# Binder variants against indolepyruvate oxidoreductase subunit beta

Target, indolepyruvate oxidoreductase subunit beta (possibly one domain of it): MKKDILIAGVGGQGILSLAYVLDNSAVDAGFCFKQTEVHGMAQRGGGVVSHVRLSDRKIYSDMIPTGTADIILSIEPLEALRYLDYLIPGGLIISNSQPFINIPEYPEMDQLEASIKSYNSILFDATKLAKEAGTIYAENMVLLGALSHYISIDTEIMKKWVKNLFAPKGEKIVNMNLKAFDAGLDVVQKWQTH

Starting design, an 83-residue minibinder: GEVTVTLTETKDGDKVLTIEPDDDDAVKKIIIEQDDDGNLVVEIEFYNGTTYTVTFSKDGEVEVEAENPSPDNTVIATYKRLR

Backbone model:
Amino acid sequence: MKKDILIAGVGGQGILSLAYVLDNSAVDAGFCFKQTEVHGMAQRGGGVVSHVRLSDRKIYSDMIPTGTADIILSIEPLEALRYLDYLIPGGLIISNSQPFINIPEYPEMDQLEASIKSYNSILFDATKLAKEAGTIYAENMVLLGALSHYISIDTEIMKKWVKNLFAPKGEKIVNMNLKAFDAGLDVVQKWQTH
Amino acid sequence: GEVTVTLTETKDGDKVLTIEPDDDDAVKKIIIEQDDDGNLVVEIEFYNGTTYTVTFSKDGEVEVEAENPSPDNTVIATYKRLR
């Protein structure tokens, strides 16, 4: 497997945790990984992007080359569009539909959604699914669950690493994040059946 | 700002890396990789030019190296074992 995944959002949306689960799951499945997280300035909403590179061979570069990302995964819908220059033609966008409005000139939601939908994309309300799982802080795990369908890693390996990440916080928190993961996976499984 | 880098060993022997900056805006870049010897390497660049390299060896040792150190931006690295 070779996958270049660009994970986007804003500070506090758990992008590092999401990327870490993915990286450890890849290693557990027998792949190399390299991850680079880049932070934007706070007055611009504190945008965060993570370059996650997964390969069956050694990875030499820490950054995904422009035009070559297989997947953009975004916890925040505007952030999905910031990195389009990285996306391979026909590449997949998986994005939360719910905004985190932290800048004064946030675009109109209908225009934002139309822009995302003009690409090969899966756009859904991950915030609602996280709340239903027990906590809004599980949005990242919903999106990880959706992503899991499109990578060649056993979802049971990925769930093991979700458990590992949250184990210090107790079984209730672990179960909420596993439920969030399953909800995201369910969305994309139904998306692809027809 | 201060960044806490923790490697936690679970009861099953799996290792979980946690990176917690107290000021995201001071951090420019974080790189996570395995080196050729199988060690887990975390590199943290701050906007002020300070760079930390944390190496968690396969044997459970933690090594921290700094370039251009500053009291304004520091990294604390810890290995924890859950029992």
């Amino acid at each position: 497997m070779k996958k270049d995944i660009l994970i986007a959002g804003v500070g506090g949306q758990g992008i590092l945790s999401l990327a870490y689960v993915l990286d450890n799951s890849a290693v557990d499945a027998g792949f190399c990984f390299k991850q680079t997280e880049v932070h934007g300035m706070a007055q611009r909403g504190g945008g965060v992007v993570s370059h996650v590179r997964l390969s069956d061979r050694k990875i030499y570069s820490d950054m995904i080359p422009t035009g070559t990302a297989d997947i953009i995964l975004s916890i925040e819908p505007l952030e999905a569009l910031r990195y389009l220059d990285y996306l391979i033609p026909g590449g997949l966008i998986i994005s939360n539909s719910q905004p985190f409005i932290n800048i004064p000139e946030y675009p109109e939601m209908d225009q934002l959604e139309a822009s995302i939908k003009s690409y090969n994309s899966i756009l859904f309300d991950a915030t609602k699914l996280a709340k239903e799982a027990g906590t809004i802080y599980a949005e990242n795990m919903v999106l990880l669950g959706a992503l899991s369908h499109y990578i060649s890693i056993d979802t049971e390996i990925m769930k093991k690493w979700v458990k590992n990440l949250f184990a210090p916080k107790g079984e209730k928190i672990v179960n909420m994040n596993l439920k969030a993961f399953d909800a995201g996976l369910d969305v994309v499984q139904k998306w692809q059946t027809h | 700002g201060e960044v806490t880098v923790t490697l936690t060993e679970t009861k099953d022997g799996d290792k979980v890396l946690t990176i917690e900056p107290d000021d995201d805006d001071a951090v420019k870049k974080i790189i996570i990789e395995q080196d050729d010897d199988g060690n887990l390497v975390v590199e943290i660049e701050f906007y002020n030019g300070t760079t930390y390299t944390v190496t968690f060896s396969k044997d459970g040792e933690v090594e921290v190296e700094a370039e251009n150190p500053s009291p304004d931006n520091t990294v604390i690295a810890t290995y924890k074992r859950l029992r």

Every structure, contact and binding effect below is computed rather than measured, and any of them could be wrong.

## I30V/I32E

The starting design is the first current lead. Both replacements fall in the binder's strand 3. I30 pairs backbone to backbone with the target's E37; I32 does the same with Q35 and also rests its side chain on F33. What happens when I30 loses a little bulk and I32 becomes acidic?

Prediction: the variant is expected to reduce affinity severely, so the current lead stays. The model finds no dependable placement for either new residue. A likely reason is that a charged glutamate suits the aromatic face of F33 poorly.

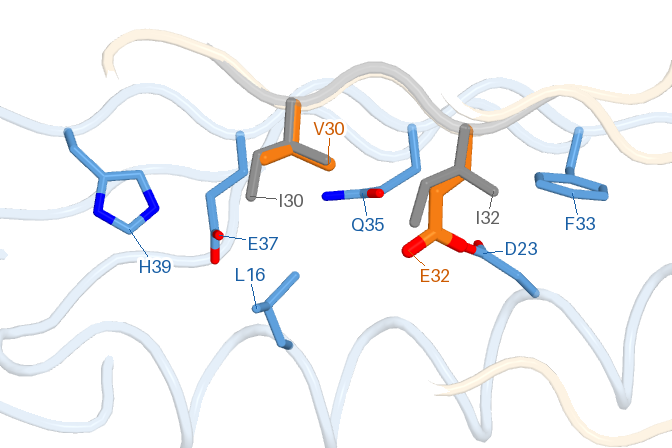
I30V and I32E, with the old side chains in gray, the new ones in orange and target residues such as F33, Q35 and E37 in blue. In every panel, a dashed line is a polar contact in that particular model; a bond that most other predictions lack is treated as absent in the text.

## V16L/K28A/I31A

In strand 2, V16 lies against the target's N164 and L165. In strand 3, K28 pairs with H39 through its backbone, and I31 covers T36. Does one larger side chain make up for two trimmed ones?

Prediction: affinity is expected to stay about the same, and the current lead is kept. L16 holds its old contacts and adds Y20, A28 keeps the backbone pairing, and A31 only grazes Q35 and T36. Perhaps the bulk gained at 16 offsets the bulk lost at 31.

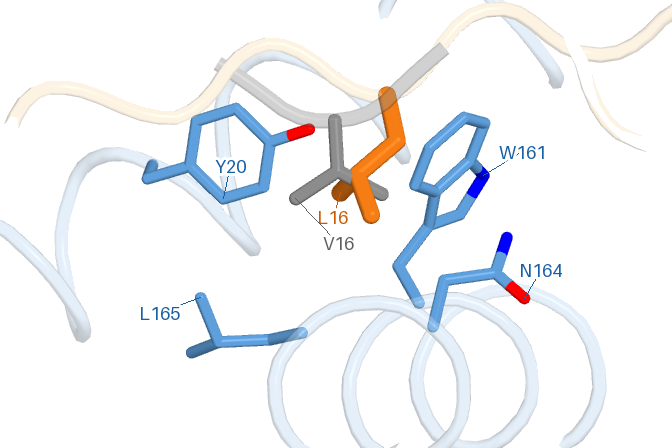
V16L, shown with the target's Y20, W161, N164 and L165.

## K15V/E33R

K15, in strand 2, reaches Y20 through a backbone H-bond. E33, in strand 3, lies along the target's K34 and forms a salt bridge with it. How does the complex respond when K15 becomes nonpolar and E33 reverses its charge?

Prediction: this variant is predicted to destabilize the complex strongly, and the current lead remains. Neither new residue gets a trustworthy position. R33 would probably repel K34, since both are positive.

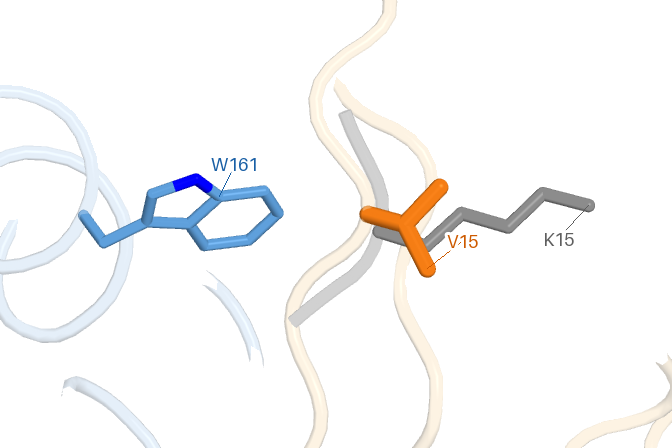
K15V, laid onto the earlier design's pose, with the target's W161.

## D14I/I30E/Y47V

D14, in strand 2, forms a salt bridge with K160, an H-bond with N164 and a contact with W161. I30 pairs with E37 through its backbone. Y47, in a loop, covers M41 and sends a side-chain H-bond to the backbone of H39. Can these sites do without their present side chains?

Prediction: a large loss of affinity is expected, and the current lead does not change. No clear arrangement emerges for the three new residues. One plausible cost is that I14, being uncharged, cannot pair with K160.

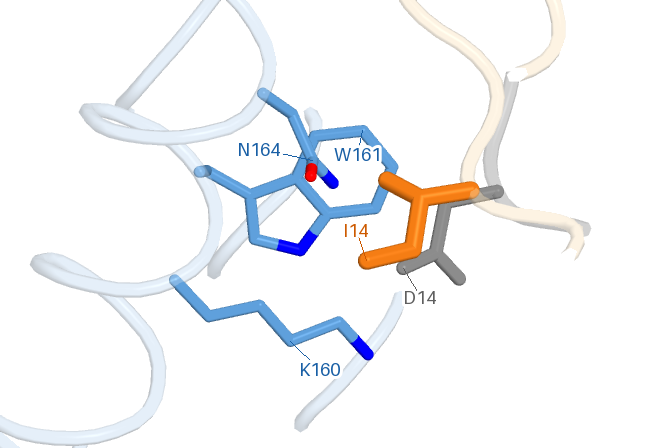
D14I, laid onto the earlier design's pose, with the target's K160, W161 and N164.

## I30V/N73E/L82Y

I30V returns with different partners. N73, in strand 7, and L82, in a loop, have no steady contact with the target. Is the complex indifferent to changes mostly outside the interface?

Prediction: the variant is predicted to destabilize the complex, though less drastically than the previous one, and the current lead stands. The new residues have no reliable pose, so the contacts offer no explanation.

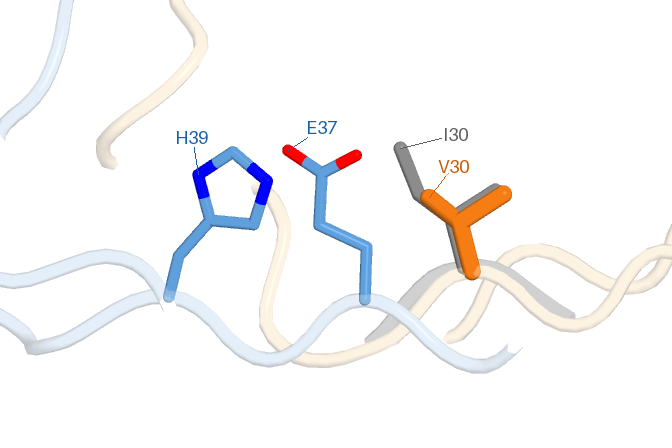
I30V, with the target's E37 and H39.

## T10F/I31T

T10, in strand 1, touches the target's N164, and I31 still covers T36. What follows when the first site gains an aromatic ring and the second becomes smaller and more polar?

Prediction: the variant is expected to enhance affinity, and it becomes the current lead. F10 touches A167 as well as N164, while T31 makes only light contact with Q35, T36 and D62. The extra nonpolar surface of F10 may help, but the two replacements were not separated.

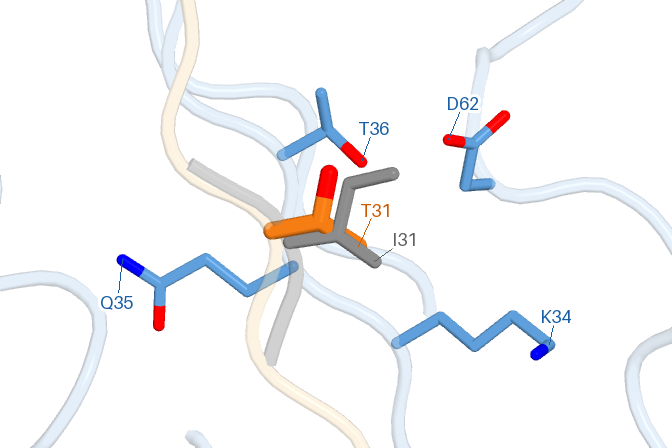
I31T, with the target's K34, Q35, T36 and D62.

## V16I/L17H/K28Y

In the new lead, V16 lies against W161, N164 and L165, L17 covers Y20, and K28 pairs with H39 by backbone alone. What do a larger aliphatic, a histidine and a tyrosine do here?

Prediction: this variant is predicted to stabilize the complex greatly and takes over as the current lead. I16 now meets N24, W161 and L165. H17 keeps Y20 and adds D23, including an H-bond. Y28 retains its backbone pairing while its side chain covers V38. Nearby, T18 and I19 gain contact with Y20, though I19 leaves L16. A likely contribution is H17's polarity, which lets it bond to D23 as leucine could not; credit still belongs to the set.

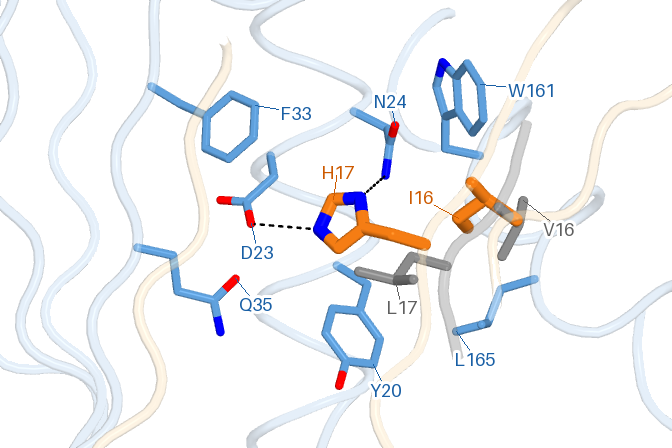
V16I and L17H, with target residues including Y20, D23, W161 and L165.

## H17E/I30R/I32Y

H17 touches Y20 and D23, I30 pairs with E37, and I32 packs against F33 and Q35 while pairing with Q35. Would two charged residues and a tyrosine serve these places?

Prediction: affinity is expected to fall sharply, leaving the current lead in place. R30 does gain a salt bridge with E37, but E17 barely meets Y20 and loses D23, and Y32 no longer touches F33. Farther off, D14 loses K160 and W161, and I16 loses W161. The negative charge of E17 probably sits badly near D23.

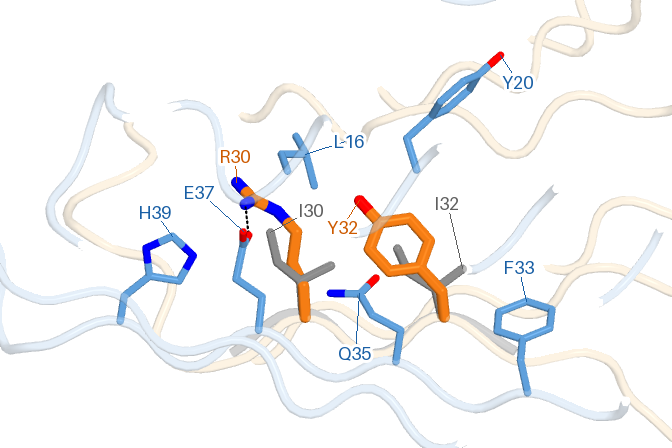
I30R and I32Y, with target residues including Y20, F33, Q35 and E37.

## H17M/I32T

The same two strand positions, 17 and 32, are tested with uncharged residues. Can methionine stand in for H17, and threonine for I32?

Prediction: the variant is predicted to destabilize the complex by a wide margin, so the current lead holds. M17 only brushes Y20 and loses D23. T32 keeps F33 and its backbone pairing but no longer packs on Q35, and T18 leaves Y20. The smaller, more polar T32 probably covers less nonpolar surface.

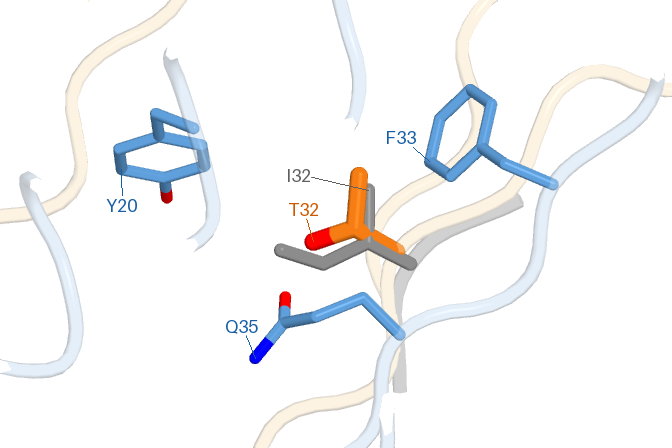
I32T, with the target's Y20, F33 and Q35.

## D24K/I32L

D24, in a loop, rests on H39. I32 keeps its place against F33 and Q35. What if D24 switches charge and I32 takes a differently shaped side chain of similar size?

Prediction: a steep drop in affinity is expected, and the current lead is retained. Yet K24 still touches H39 and even adds a backbone H-bond, and L32 preserves every listed contact of I32. The visible losses are at Y20, where T18 loses its packing and I19 its backbone H-bond. The contacts do not say why the effect is so large.

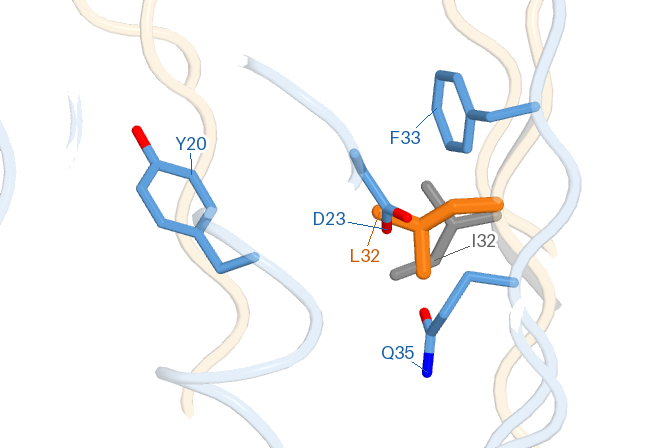
I32L, with the target's Y20, D23, F33 and Q35.

## D14M/K29Y/I32Y

D14 pairs with K160 and touches W161. K29, in strand 3, covers T36 and V38 and forms a salt bridge with D62. I32 packs on F33 and Q35. Can larger, uncharged side chains replace all three?

Prediction: this variant is expected to reduce affinity heavily, and the current lead persists. The model gives no firm position for the new residues. As with isoleucine earlier, M14 has no charge to offer K160, a probable part of the cost.

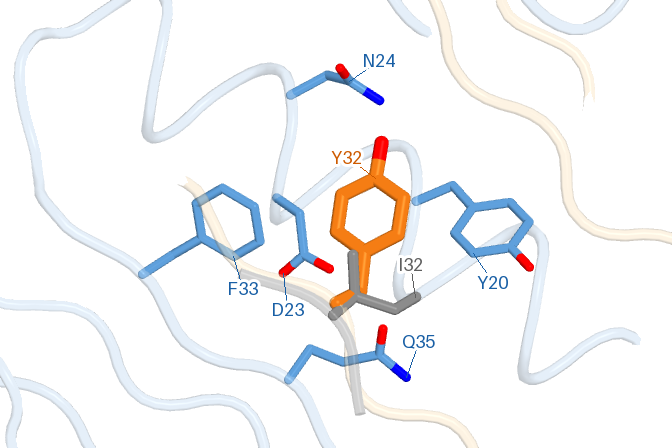
I32Y, with target residues including Y20, F33 and Q35.

## T18D/V27L/I30F

T18 packs on Y20, V27 grazes H39 from a loop, and I30 pairs with E37. How do an acid at 18 and more bulk at 27 and 30 change the balance?

Prediction: the complex is predicted to be much less stable, and the current lead goes on unchanged. L27 packs on H39, and F30 gains L16 and E37, but D18 scarcely touches Y20 and I19 loses its packing there. Aspartate's charge is probably a poor match for Y20's aromatic ring.

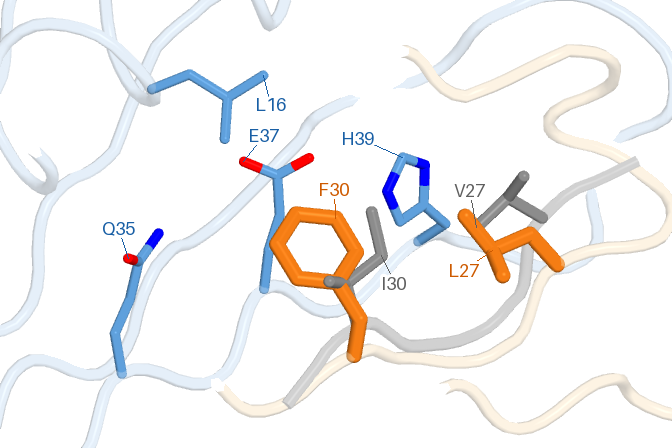
V27L and I30F, with the target's L16, Q35, E37 and H39.

## V27I/I30V/E33M

V27 again starts with a slight touch on H39, I30 with its backbone pairing to E37, and E33 with its salt bridge to K34. Do these gentler changes in shape preserve the complex?

Prediction: affinity is expected to drop strongly, and the current lead is kept. I27 packs on H39 and V30 retains its pairing, while M33 still lies on K34 without the salt bridge. Losing that charge pair may contribute, but so few altered contacts hardly account for the whole drop.

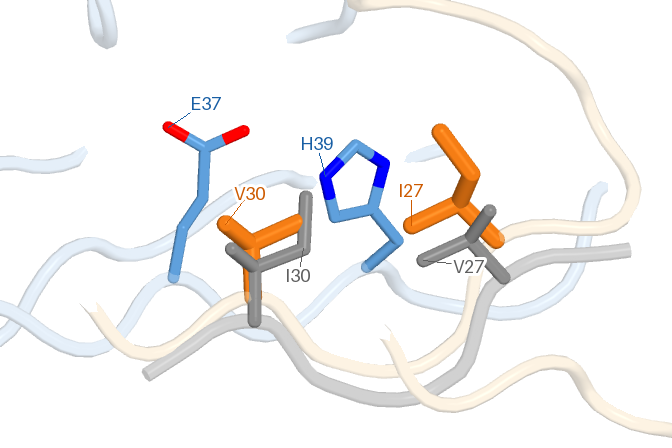
V27I and I30V, with the target's E37 and H39.

## I16K/T18V

I16 lies against N24, W161 and L165, and T18 against Y20. What does a positive charge at 16, paired with a nonpolar residue at 18, do?

Prediction: the variant is predicted to destabilize the complex severely, so the current lead remains. Neither replacement has a pose worth interpreting. The charge of K16 is likely to be unwelcome beside nonpolar L165 and W161.

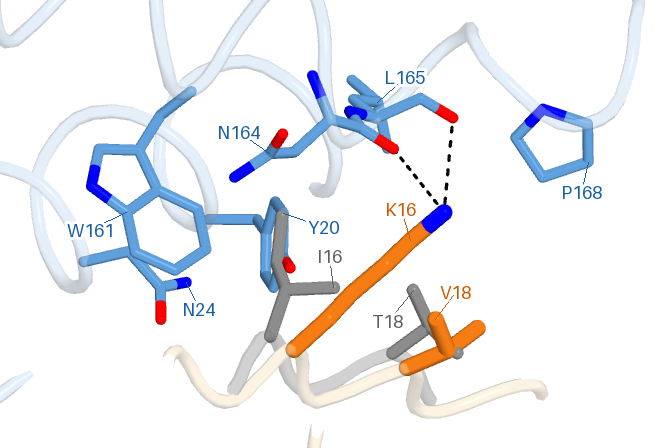
I16K and T18V, with target residues including Y20, N24, W161 and L165.

## D24E/T31I/Q34K

D24 rests on H39, T31 has an H-bond to D62, and Q34 only lightly meets F33. What comes of lengthening the acid, restoring isoleucine at 31 and placing lysine at 34?

Prediction: this variant is expected to enhance affinity and becomes the current lead. E24 keeps H39 and adds a backbone H-bond, I31 packs on T36 and D62, and K34 packs on F33, although K29 loses its salt bridge with D62. K34's longer side chain may cover F33 better. I31 cannot be credited alone: the opposite change also accompanied a gain.

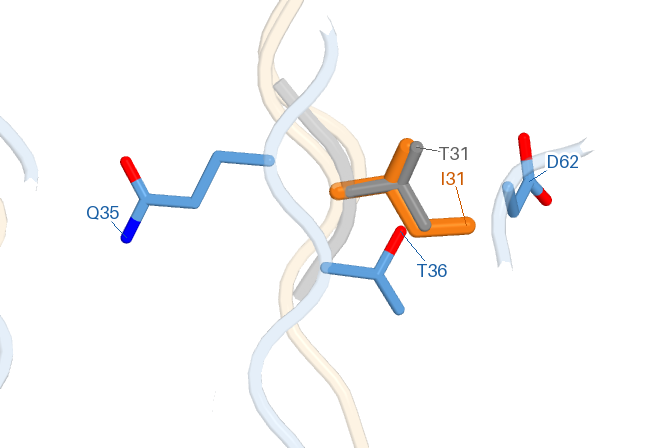
T31I, with the target's Q35, T36 and D62.

## N48D/E63K/L82E

N48 and L82 sit in loops and E63 in strand 6, none with steady target contact. Does changing charge at these outlying sites matter?

Prediction: the variant is predicted to destabilize the complex, and the current lead stays. The new residues still touch nothing steadily. The one listed loss is H17's H-bond to D23, and the contacts do not explain how distant changes cause it.

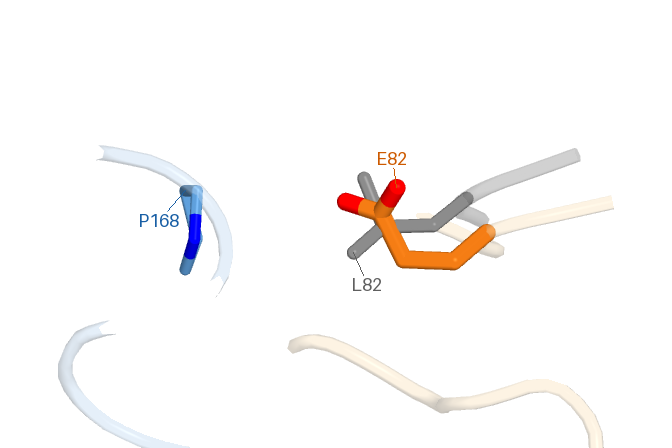
L82E, with the target's P168.

## The final design

The last lead, D24E/T31I/Q34K built on the earlier gains, is the overall best and is predicted to be far more stable in complex than the starting design. It differs from the start at F10, I16, H17, E24, Y28 and K34.

Final design: GEVTVTLTEFKDGDKIHTIEPDDEDAVYKIIIEKDDDGNLVVEIEFYNGTTYTVTFSKDGEVEVEAENPSPDNTVIATYKRLR

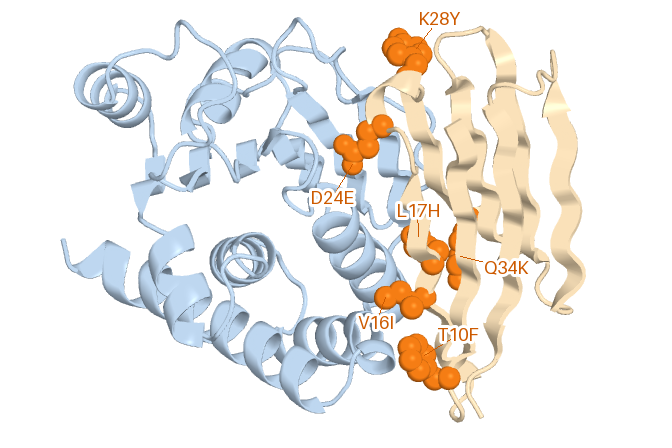
The whole final complex, with the target in pale blue, the binder in pale orange and the side chains that differ from the start as orange spheres.

## What this target wants from a binder

The predictions favor a binder that lays strand 3 along the target's F33 to H39 and strand 2 beside Y20 and W161. In strand 3, I30 and I32 are best left alone: every variant that changed either one fared worse, though always with other replacements. Y28 adds aromatic cover for V38, E33 answers K34's charge, and K34 of the binder covers F33. Position 31 is less settled, since both threonine and isoleucine appeared in improved variants.

In strand 2, the predictions favor an acid at 14 for K160, a medium-sized aliphatic at 16, histidine at 17 for Y20 and D23, and threonine at 18. F10 adds nonpolar surface near N164, and E24 keeps an acid beside H39.

What to avoid, as far as grouped replacements can show, is charge against F33, Y20 or W161, an acid near D23, and the loss of charges that pair with K34 or K160. A new contact is no guarantee either: R30, F30 and L27 each gained one in variants predicted to bind much worse. Sites outside the interface also deserve caution, because changes there came with predicted losses that the contacts leave unexplained.